Side-chain preferences of a nanobody modelled against a bacterial SH3 domain

A strand tryptophan was the most distinctive residue of the site on this bacterial SH3 domain-containing protein. Several residues of the starting nanobody's CDR3 gathered around it, and other tryptophans lay nearby. All structures and outcomes were computed, so the effects on binding, however reasonable, remain unmeasured predictions.

Target sequence: MTITTFKILKEYKAQYENPIVLELGEKVHLGEEEKQEKWKGWIWAETNANKGWIPIQILEISDDRKTGVVLEPYTAKELTVKEGDIIEKIKPLNGWTWSRNINTANEGWIPDEVIE

Starting nanobody sequence: EVQLVESGGGLVQAGDSLRLSCTASGRTSSTKNRAWFRQAPGKEREFVSVIYPLLGKTDYADSVRGRFSISADSAKNTVYLQMNSLKPEDTAVYYCAVLGVSGIPPSFSEKSYDHWGQGTQVTVSS

The two are predicted to dock like this:
């Protein structure tokens, strides 16, 4: 198996210490979908412990669209990286890529602008 | 905690310029996204502009694109909104806000922001 790696071109620091974290089967309360076309597919979600925007694709949404059930684990966790770090791209989503730092094994979202 | 203080509002004529300032104090980083929103009388608060310091990017509502410019002075923990070619429809209270949830997605929804200033009034007469 070939693992393609990429270099971080400039520093990015995770902006939040308490990103939303969702587990398979978790029930969430839903708000509105993001209105701007470039952010289509994001919906506001709240749990007892947290809140944030999540991808609509990971939800089974109720008929009245007020609640949903999580279909796969998700987190908005961001990865702190420095210029020159080497990462593996795992999953791109709307200008961000879930990546793994190959030296530390840490994972998280990185804005695409700082990769390559 | 975090405090945001806006300044620079006032009464101007259509076609004039104004520069708003937003200075942050307390426990916030100059690398967090900072945004301007505005609220005209009887209307919902609406997005105006955002700066992404770590990405070196800015973005704007369509109604102000080309007329307004957002910038930052990280040494002063201050963000500016330069407003050119002002129109009566720009009349509003302008609010500064700091991003409060993850950076995904940024930034056009006020729900993404958890610290807000008290606002500064901008009035544009015809």
């Amino acid at each position: 198996m070939t693992i393609t790696t990429f270099k971080i071109l400039k520093e990015y620091k995770a902006q939040y210490e308490n990103p939303i974290v969702l587990e398979l089967g978790e029930k969430v309360h839903l708000g509105e979908e993001e209105k701007q076309e470039k952010w289509k597919g994001w919906i506001w979600a709240e749990t007892n412990a947290n809140k944030g925007w999540i991808p609509i694709q990971i939800l089974e949404i109720s008929d009245d669209r007020k609640t949903g059930v999580v279909l796969e684990p998700y987190t908005a966790k961001e990865l702190t990286v420095k210029e020159g770090d080497i990462i593996e791209k795992i999953k791109p989503l709307n200008g961000w890529t879930w990546s793994r730092n190959i030296n530390t094994a840490n994972e998280g979202w990185i804005p695409d602008e700082v990769i390559e | 905690e975090v405090q945001l203080v806006e300044s620079g509002g006032g009464l101007v004529q259509a076609g004039d310029s104004l520069r708003l300032s937003c200075t942050a104090s307390g426990r916030t980083s100059s690398t967090k996204n900072r945004a301007w929103f505005r609220q005209a009388p009887g209307k919902e608060r609406e997005f105006v502009s955002v700066i992404y310091p770590l990405l070196g990017k800015t973005d704007y509502a369509d109604s102000v694109r080309g007329r307004f410019s957002i910038s930052a002075d990280s040494a002063k923990n201050t963000v500016y909104l330069q407003m050119n070619s002002l129109k009566p429809e720009d009349t509003a209270v302008y609010y500064c806000a700091v991003l409060g949830v993850s950076g995904i997605p940024p930034s056009f929804s006020e729900k993404s922001y958890d610290h807000w200033g008290q606002g500064t009034q901008v009035t544009v007469s015809s």

Residues were numbered sequentially along each chain, without an antibody numbering scheme. The tryptophan in question was the target's Trp53, which CDR3 met along with Trp39, Trp42, Trp44, Trp96 and Trp109. CDR2 lay against the target's Tyr12, Lys13, Pro111 and Glu113, and CDR1 reached its Gln15. Each mutant carried one substitution in the nanobody and was compared with the working design, the best obtained up to that point.

L54Q, in CDR2, was predicted to strengthen binding greatly. Leucine had rested against the target's Tyr12 and Lys13. Glutamine kept those contacts, added a hydrogen bond to the backbone of Lys13 and formed another from its own backbone to the target's Lys10. An amide probably suited this loop because it could pair with exposed backbone groups, which a hydrocarbon side chain cannot do. This mutant became the working design.

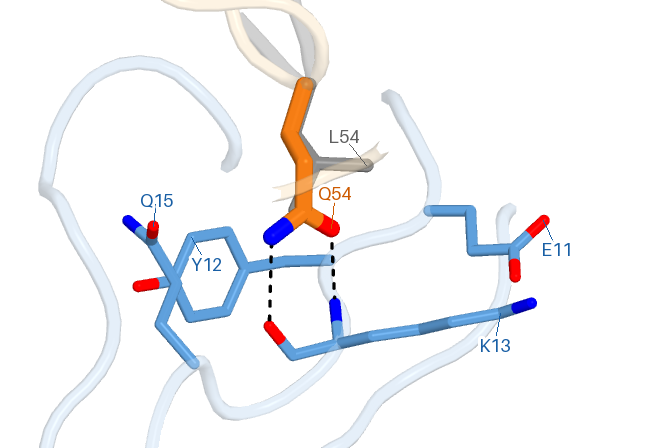
L54Q beside the target's Glu11, Tyr12, Lys13 and Gln15, with the old side chain in gray, the new one in orange and target residues in blue. Each close-up shows one of several predicted models, with close polar atoms joined by dashes; the text goes by what most predictions agree on, which may be fewer bonds.

P53Y, one position earlier in CDR2, was predicted to leave binding about the same. Neither proline nor tyrosine made lasting contact with the target, which probably explained the tolerance. The binder's Ser102 gained a hydrogen bond to the backbone of the target's Ala76, without evident benefit, and proline was retained.

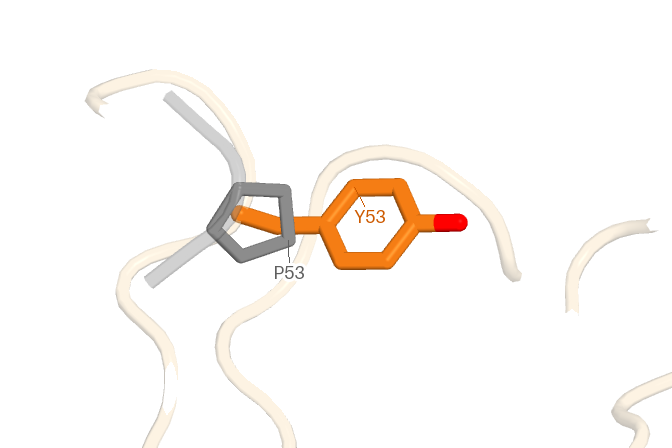
P53Y, with no target residue near enough to be drawn.

For S109N in CDR3, predicted binding was essentially unchanged. Asparagine lay against the target's Trp53, as serine had, and also hydrogen-bonded to its Glu34. The binder's Val101, however, lost contact with the target's Lys51. Gain and loss may have cancelled, and serine stayed.

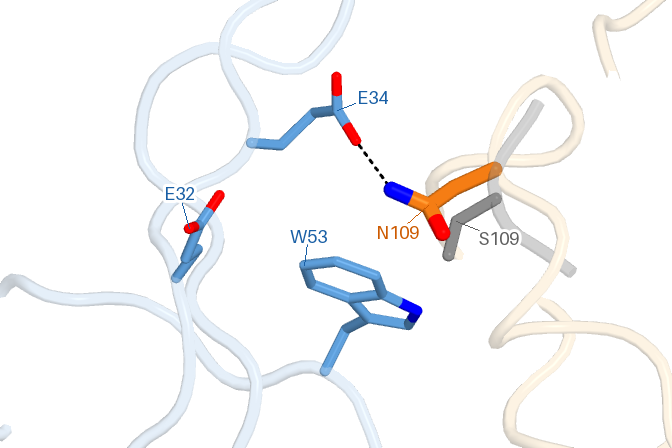
S109N with the target's Glu32, Glu34 and Trp53.

K111R, also in CDR3, made no appreciable difference to predicted binding. Lysine had leaned on the target's Trp44. Arginine did likewise and formed salt bridges with the target's Glu32 and Glu46. Surface charge pairs often repay little more than the cost of shedding water, which may be why these brought no advantage. The substitution was not adopted.

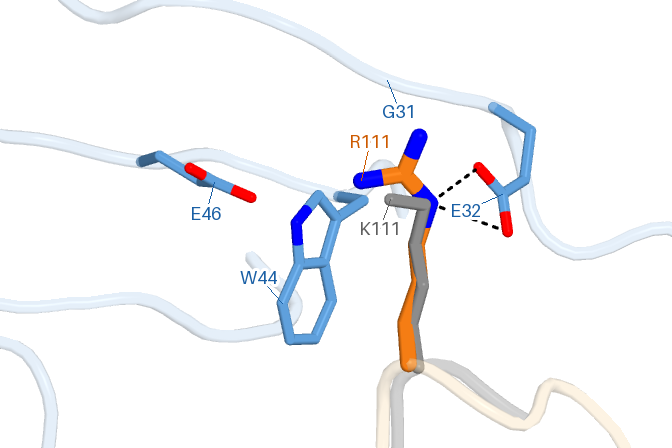
K111R with the target's Gly31, Glu32, Trp44 and Glu46.

I104T was predicted neither to boost nor to diminish binding. This CDR3 isoleucine sat among the target's Trp42, Ala76, Glu78, Trp96 and Trp109, whereas the smaller, more polar threonine touched only Trp96. The contacts did not explain why so much packing could be spared. Isoleucine was kept.

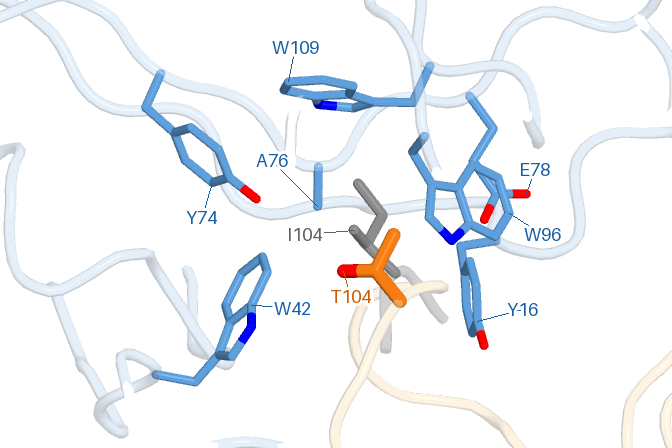
I104T among target residues including Trp42, Trp96 and Trp109.

At the same position, I104R also left predicted binding much as it was. Arginine lay along the target's Trp42, Trp96 and Trp109 and formed a salt bridge with its Glu78, while the binder's Pro105 lost contact with Trp42. Aromatic rings bordered by an acid can accommodate arginine, but the position seemed simply permissive, and the working design stood.

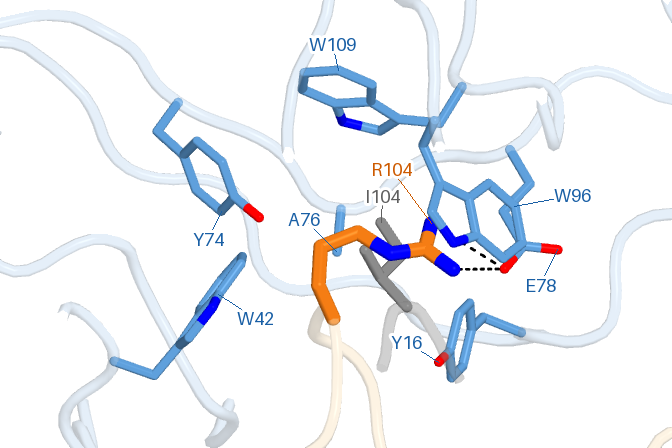
I104R with the target's Trp42, Glu78, Trp96 and Trp109.

K57P, in CDR2, was predicted to weaken binding. Lysine had formed a salt bridge with the target's Glu113, and proline made no persistent contact. Loss of the charge pair was the simplest explanation, although proline may also have constrained the backbone. The mutant was discarded.

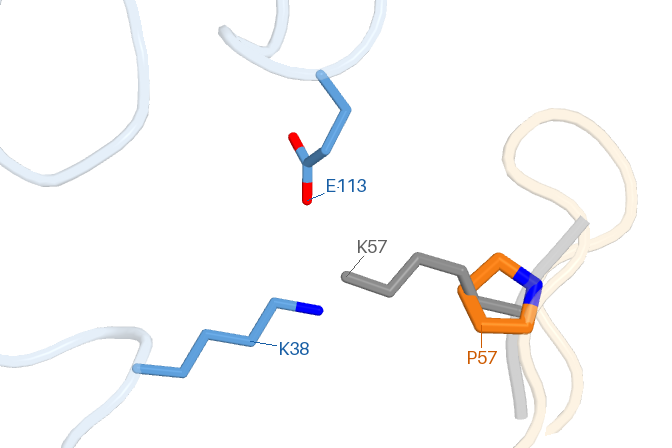
K57P with the target's Lys38 and Glu113.

A large boost in binding was predicted for P105S in CDR3. Proline had touched the target's Trp39, Trp42 and Trp53, while serine touched only Trp53. Elsewhere, the binder's Ser102 settled against the target's Ala76 and hydrogen-bonded to its backbone, and the binder's Val101 left the target's Lys51. That hydrogen bond had also appeared with P53Y, to no advantage, so the contacts did not fully account for the gain. Removing the proline ring may have let the loop seat itself better. The substitution was carried forward.

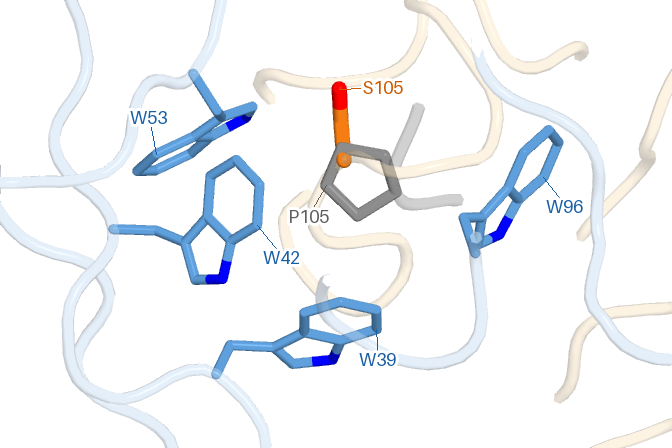
P105S with the target's Trp39, Trp42, Trp53 and Trp96.

S107D, a little further along CDR3, was predicted to strengthen binding. Serine had only grazed the target's Trp39, whereas aspartate hydrogen-bonded to both Gln36 and Trp39 of the target. A carboxylate is a good acceptor for amide and indole NH groups, and the extra reach probably brought them within range. Asp107 joined Gln54 and Ser105 in the working design.

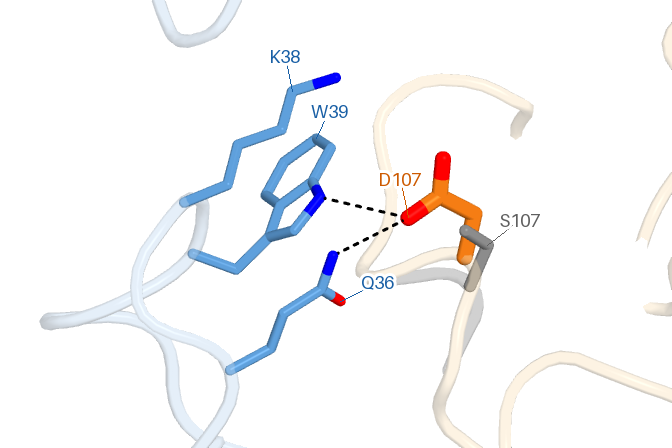
S107D with the target's Gln36, Lys38 and Trp39.

I104F had little effect on predicted binding. Isoleucine by then contacted the target's Trp39, Trp42, Ala76, Leu93, Trp96 and Trp109, and phenylalanine exchanged Ala76 for Tyr74. Hydrogen bonds from the binder's Gly100 and Asp107 to the target's Tyr16 and Trp39, respectively, were lost, but so was a like-charge approach of the binder's Lys57 to the target's Lys38. The pocket again appeared accommodating, and isoleucine remained.

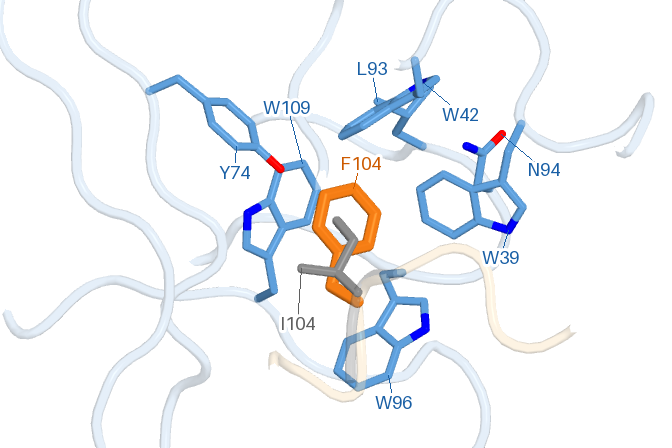
I104F among target residues including Trp39, Trp42, Tyr74, Trp96 and Trp109.

With V101Q in CDR3, binding was predicted to hold steady. Glutamine preserved valine's contact with the target's Trp44 and added a hydrogen bond to the backbone of its Lys51. The binder's Gly100 lost its bond to the target's Tyr16, so one polar contact had apparently been traded for another. Valine was retained.

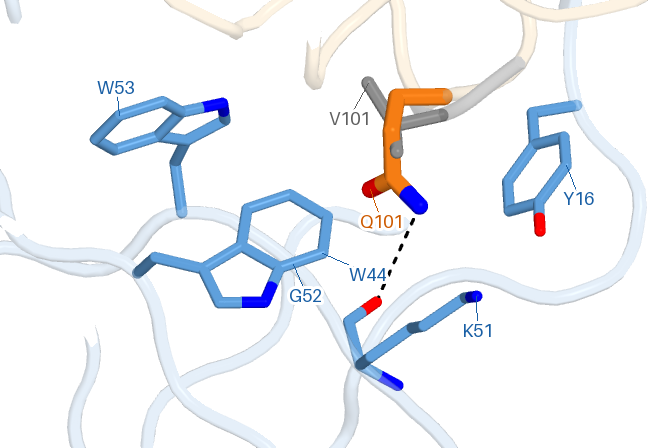
V101Q with the target's Tyr16, Trp44, Lys51 and Trp53.

G100L, at the adjacent CDR3 position, was predicted to diminish binding sharply. The glycine backbone had hydrogen-bonded to the target's Tyr16, which leucine hardly reached. The binder's Leu99 and Ile104 lost contact with the target's Gln15 and Trp39, respectively, while its Ser105 and Pro106 picked up the target's Trp53 and Trp42. Since the Tyr16 bond had been lost harmlessly before, the likelier cause was that a side chain here displaced the loop. Glycine was kept.

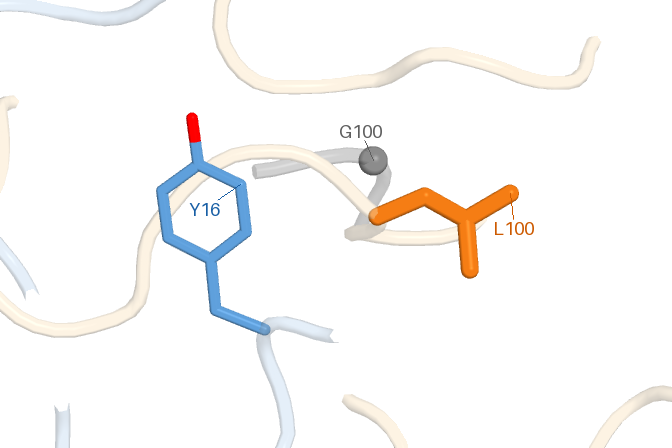
G100L beside the target's Tyr16.

L55G, in CDR2, was predicted to weaken binding severely. Leucine had nestled against the target's Tyr12, Pro111 and Glu113. The mutant gave no reliable model of the complex, so its contacts could not be assessed. Glycine presumably left this largely nonpolar patch uncovered, and the substitution was rejected.

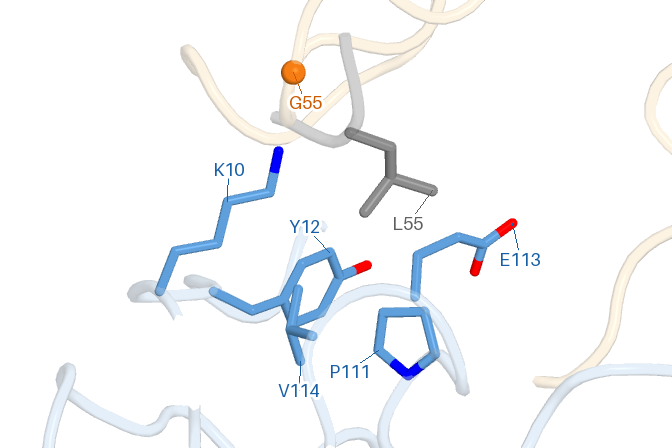
L55G laid onto the earlier design's pose, with the target's Tyr12, Pro111 and Glu113.

Predicted binding was greatly diminished by S112Q in CDR3. Serine had hydrogen-bonded to the target's Trp53, but glutamine merely rested against it. The binder's Val101 lost the target's Trp44 and its Asp107 lost the bond to Trp39, although its Asn33 gained a hydrogen bond to the target's Gln15. The longer side chain probably could not reproduce serine's close geometry, and it was not adopted.

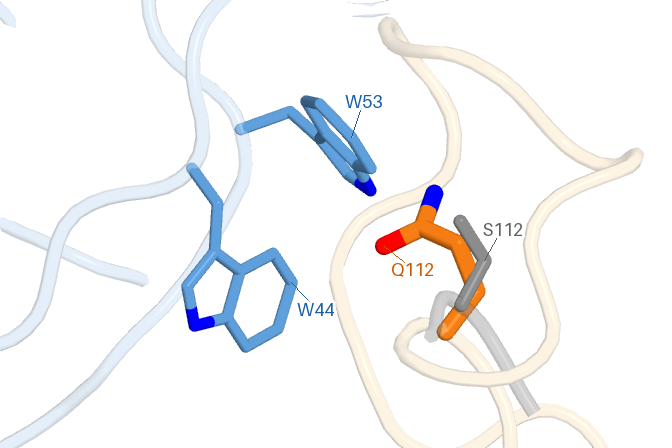
S112Q with the target's Trp44 and Trp53.

G100F was predicted to weaken binding, though less than leucine had at this CDR3 position. Phenylalanine gave up the backbone bond to the target's Tyr16 and lay against its Trp44 and Lys51. The binder's Lys32 and Asn33 lost hydrogen bonds to the target's Gln15, and its Leu55 left the target's Glu113. New contacts formed from the binder's Asn33 and Leu99 to Tyr16, and from its Asp59 to the target's Lys38. Added bulk again seemed to have shifted the interface, and glycine stayed.

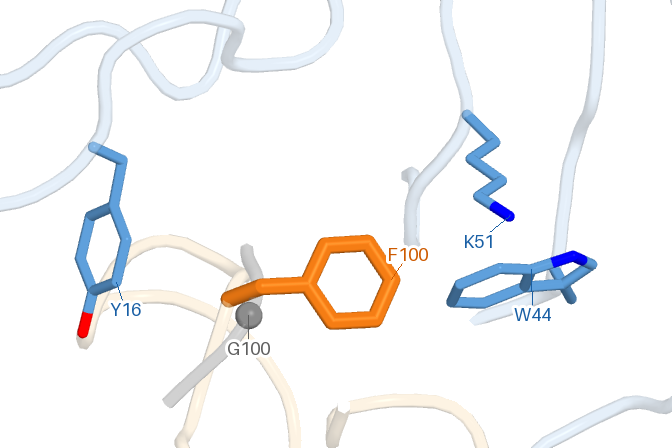
G100F with the target's Tyr16, Trp44 and Lys51.

L55F was predicted to diminish binding substantially. Phenylalanine touched the same target residues as the CDR2 leucine, namely Tyr12, Pro111 and Glu113. Further away, the binder's Leu99 and Ser102 lost their packing against the target's Gln15 and Ala76, while its Ile104 gained a backbone hydrogen bond to the target's Glu78. These changes did not clearly explain so large an effect. Together with L55G, the result suggested a need for leucine's size and shape, and leucine was retained.

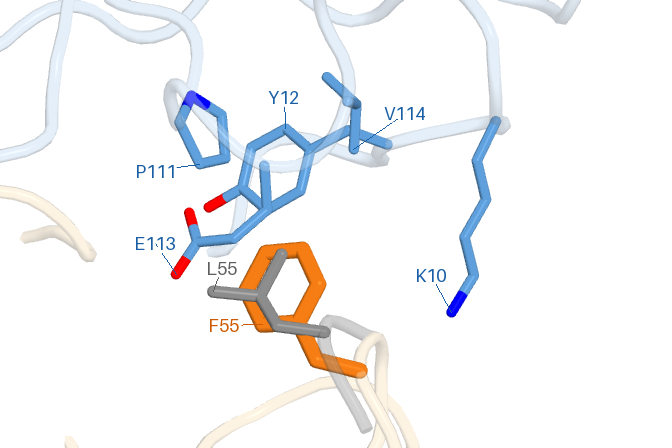
L55F with the target's Tyr12, Pro111 and Glu113.

For P106N in CDR3, a marked weakening of binding was predicted. Asparagine preserved proline's contacts with the target's Glu34, Trp39 and Trp53 and even added hydrogen bonds to Glu34 and Trp39. However, the binder's Lys32 and Gly100 lost their bonds to the target's Gln15 and Tyr16. Proline's rigidity and its nonpolar ring against the tryptophans were probably worth more than the new bonds, and the mutant was set aside.

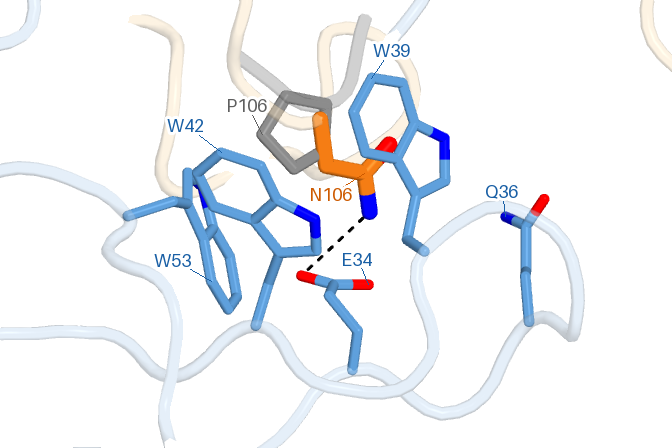
P106N with the target's Glu34, Trp39 and Trp53.

K57F, in CDR2, was predicted to diminish binding. Phenylalanine removed the like-charge approach to the target's Lys38, but it only brushed Glu113 and could form no salt bridge. The binder's Asp107 also lost its bond to the target's Trp39. As with proline, the missing positive charge was the likely cause, and lysine was kept.

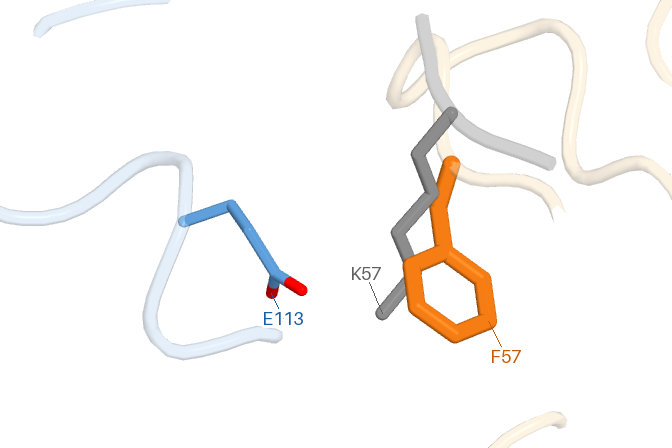
K57F beside the target's Glu113.

The best design overall was therefore L54Q+P105S+S107D. Its interface was modelled with confidence, and it was predicted to bind far more strongly than the starting nanobody.

Final sequence: EVQLVESGGGLVQAGDSLRLSCTASGRTSSTKNRAWFRQAPGKEREFVSVIYPQLGKTDYADSVRGRFSISADSAKNTVYLQMNSLKPEDTAVYYCAVLGVSGISPDFSEKSYDHWGQGTQVTVSS

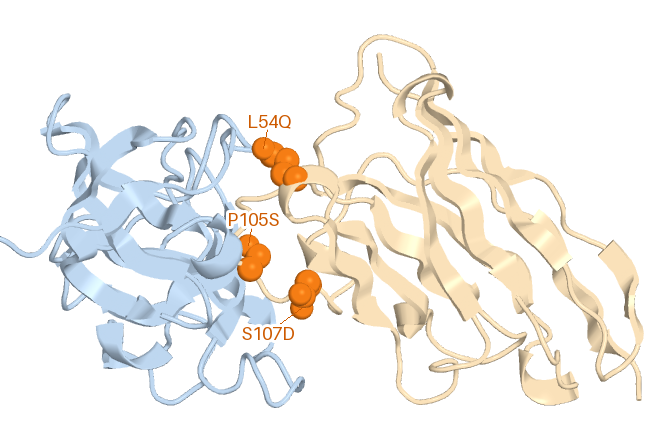
The final complex, with the target in pale blue, the binder in pale orange and the side chains that differ from the start as orange spheres.

In CDR2, the predictions favored glutamine at position 54 to pair with the target's loop backbone, leucine at 55 to cover its Tyr12 and Pro111, and a positive side chain at 57 facing its Glu113. In CDR3, they favored glycine at 100, serine over proline at 105, proline at 106 against the target's Trp39 and Trp53, aspartate at 107 to accept hydrogen bonds from its Gln36 and Trp39, and a small hydroxyl at 112 for its Trp53. Binder position 104 tolerated varied chemistry despite its many neighbors, and extra polar contacts at 101, 109 and 111 brought no predicted gain. The changes to avoid, on these predictions, were bulk at 100 or 112, a much smaller or an aromatic residue at 55, loss of the charge at 57, and exchange of the ring at 106 for a polar side chain.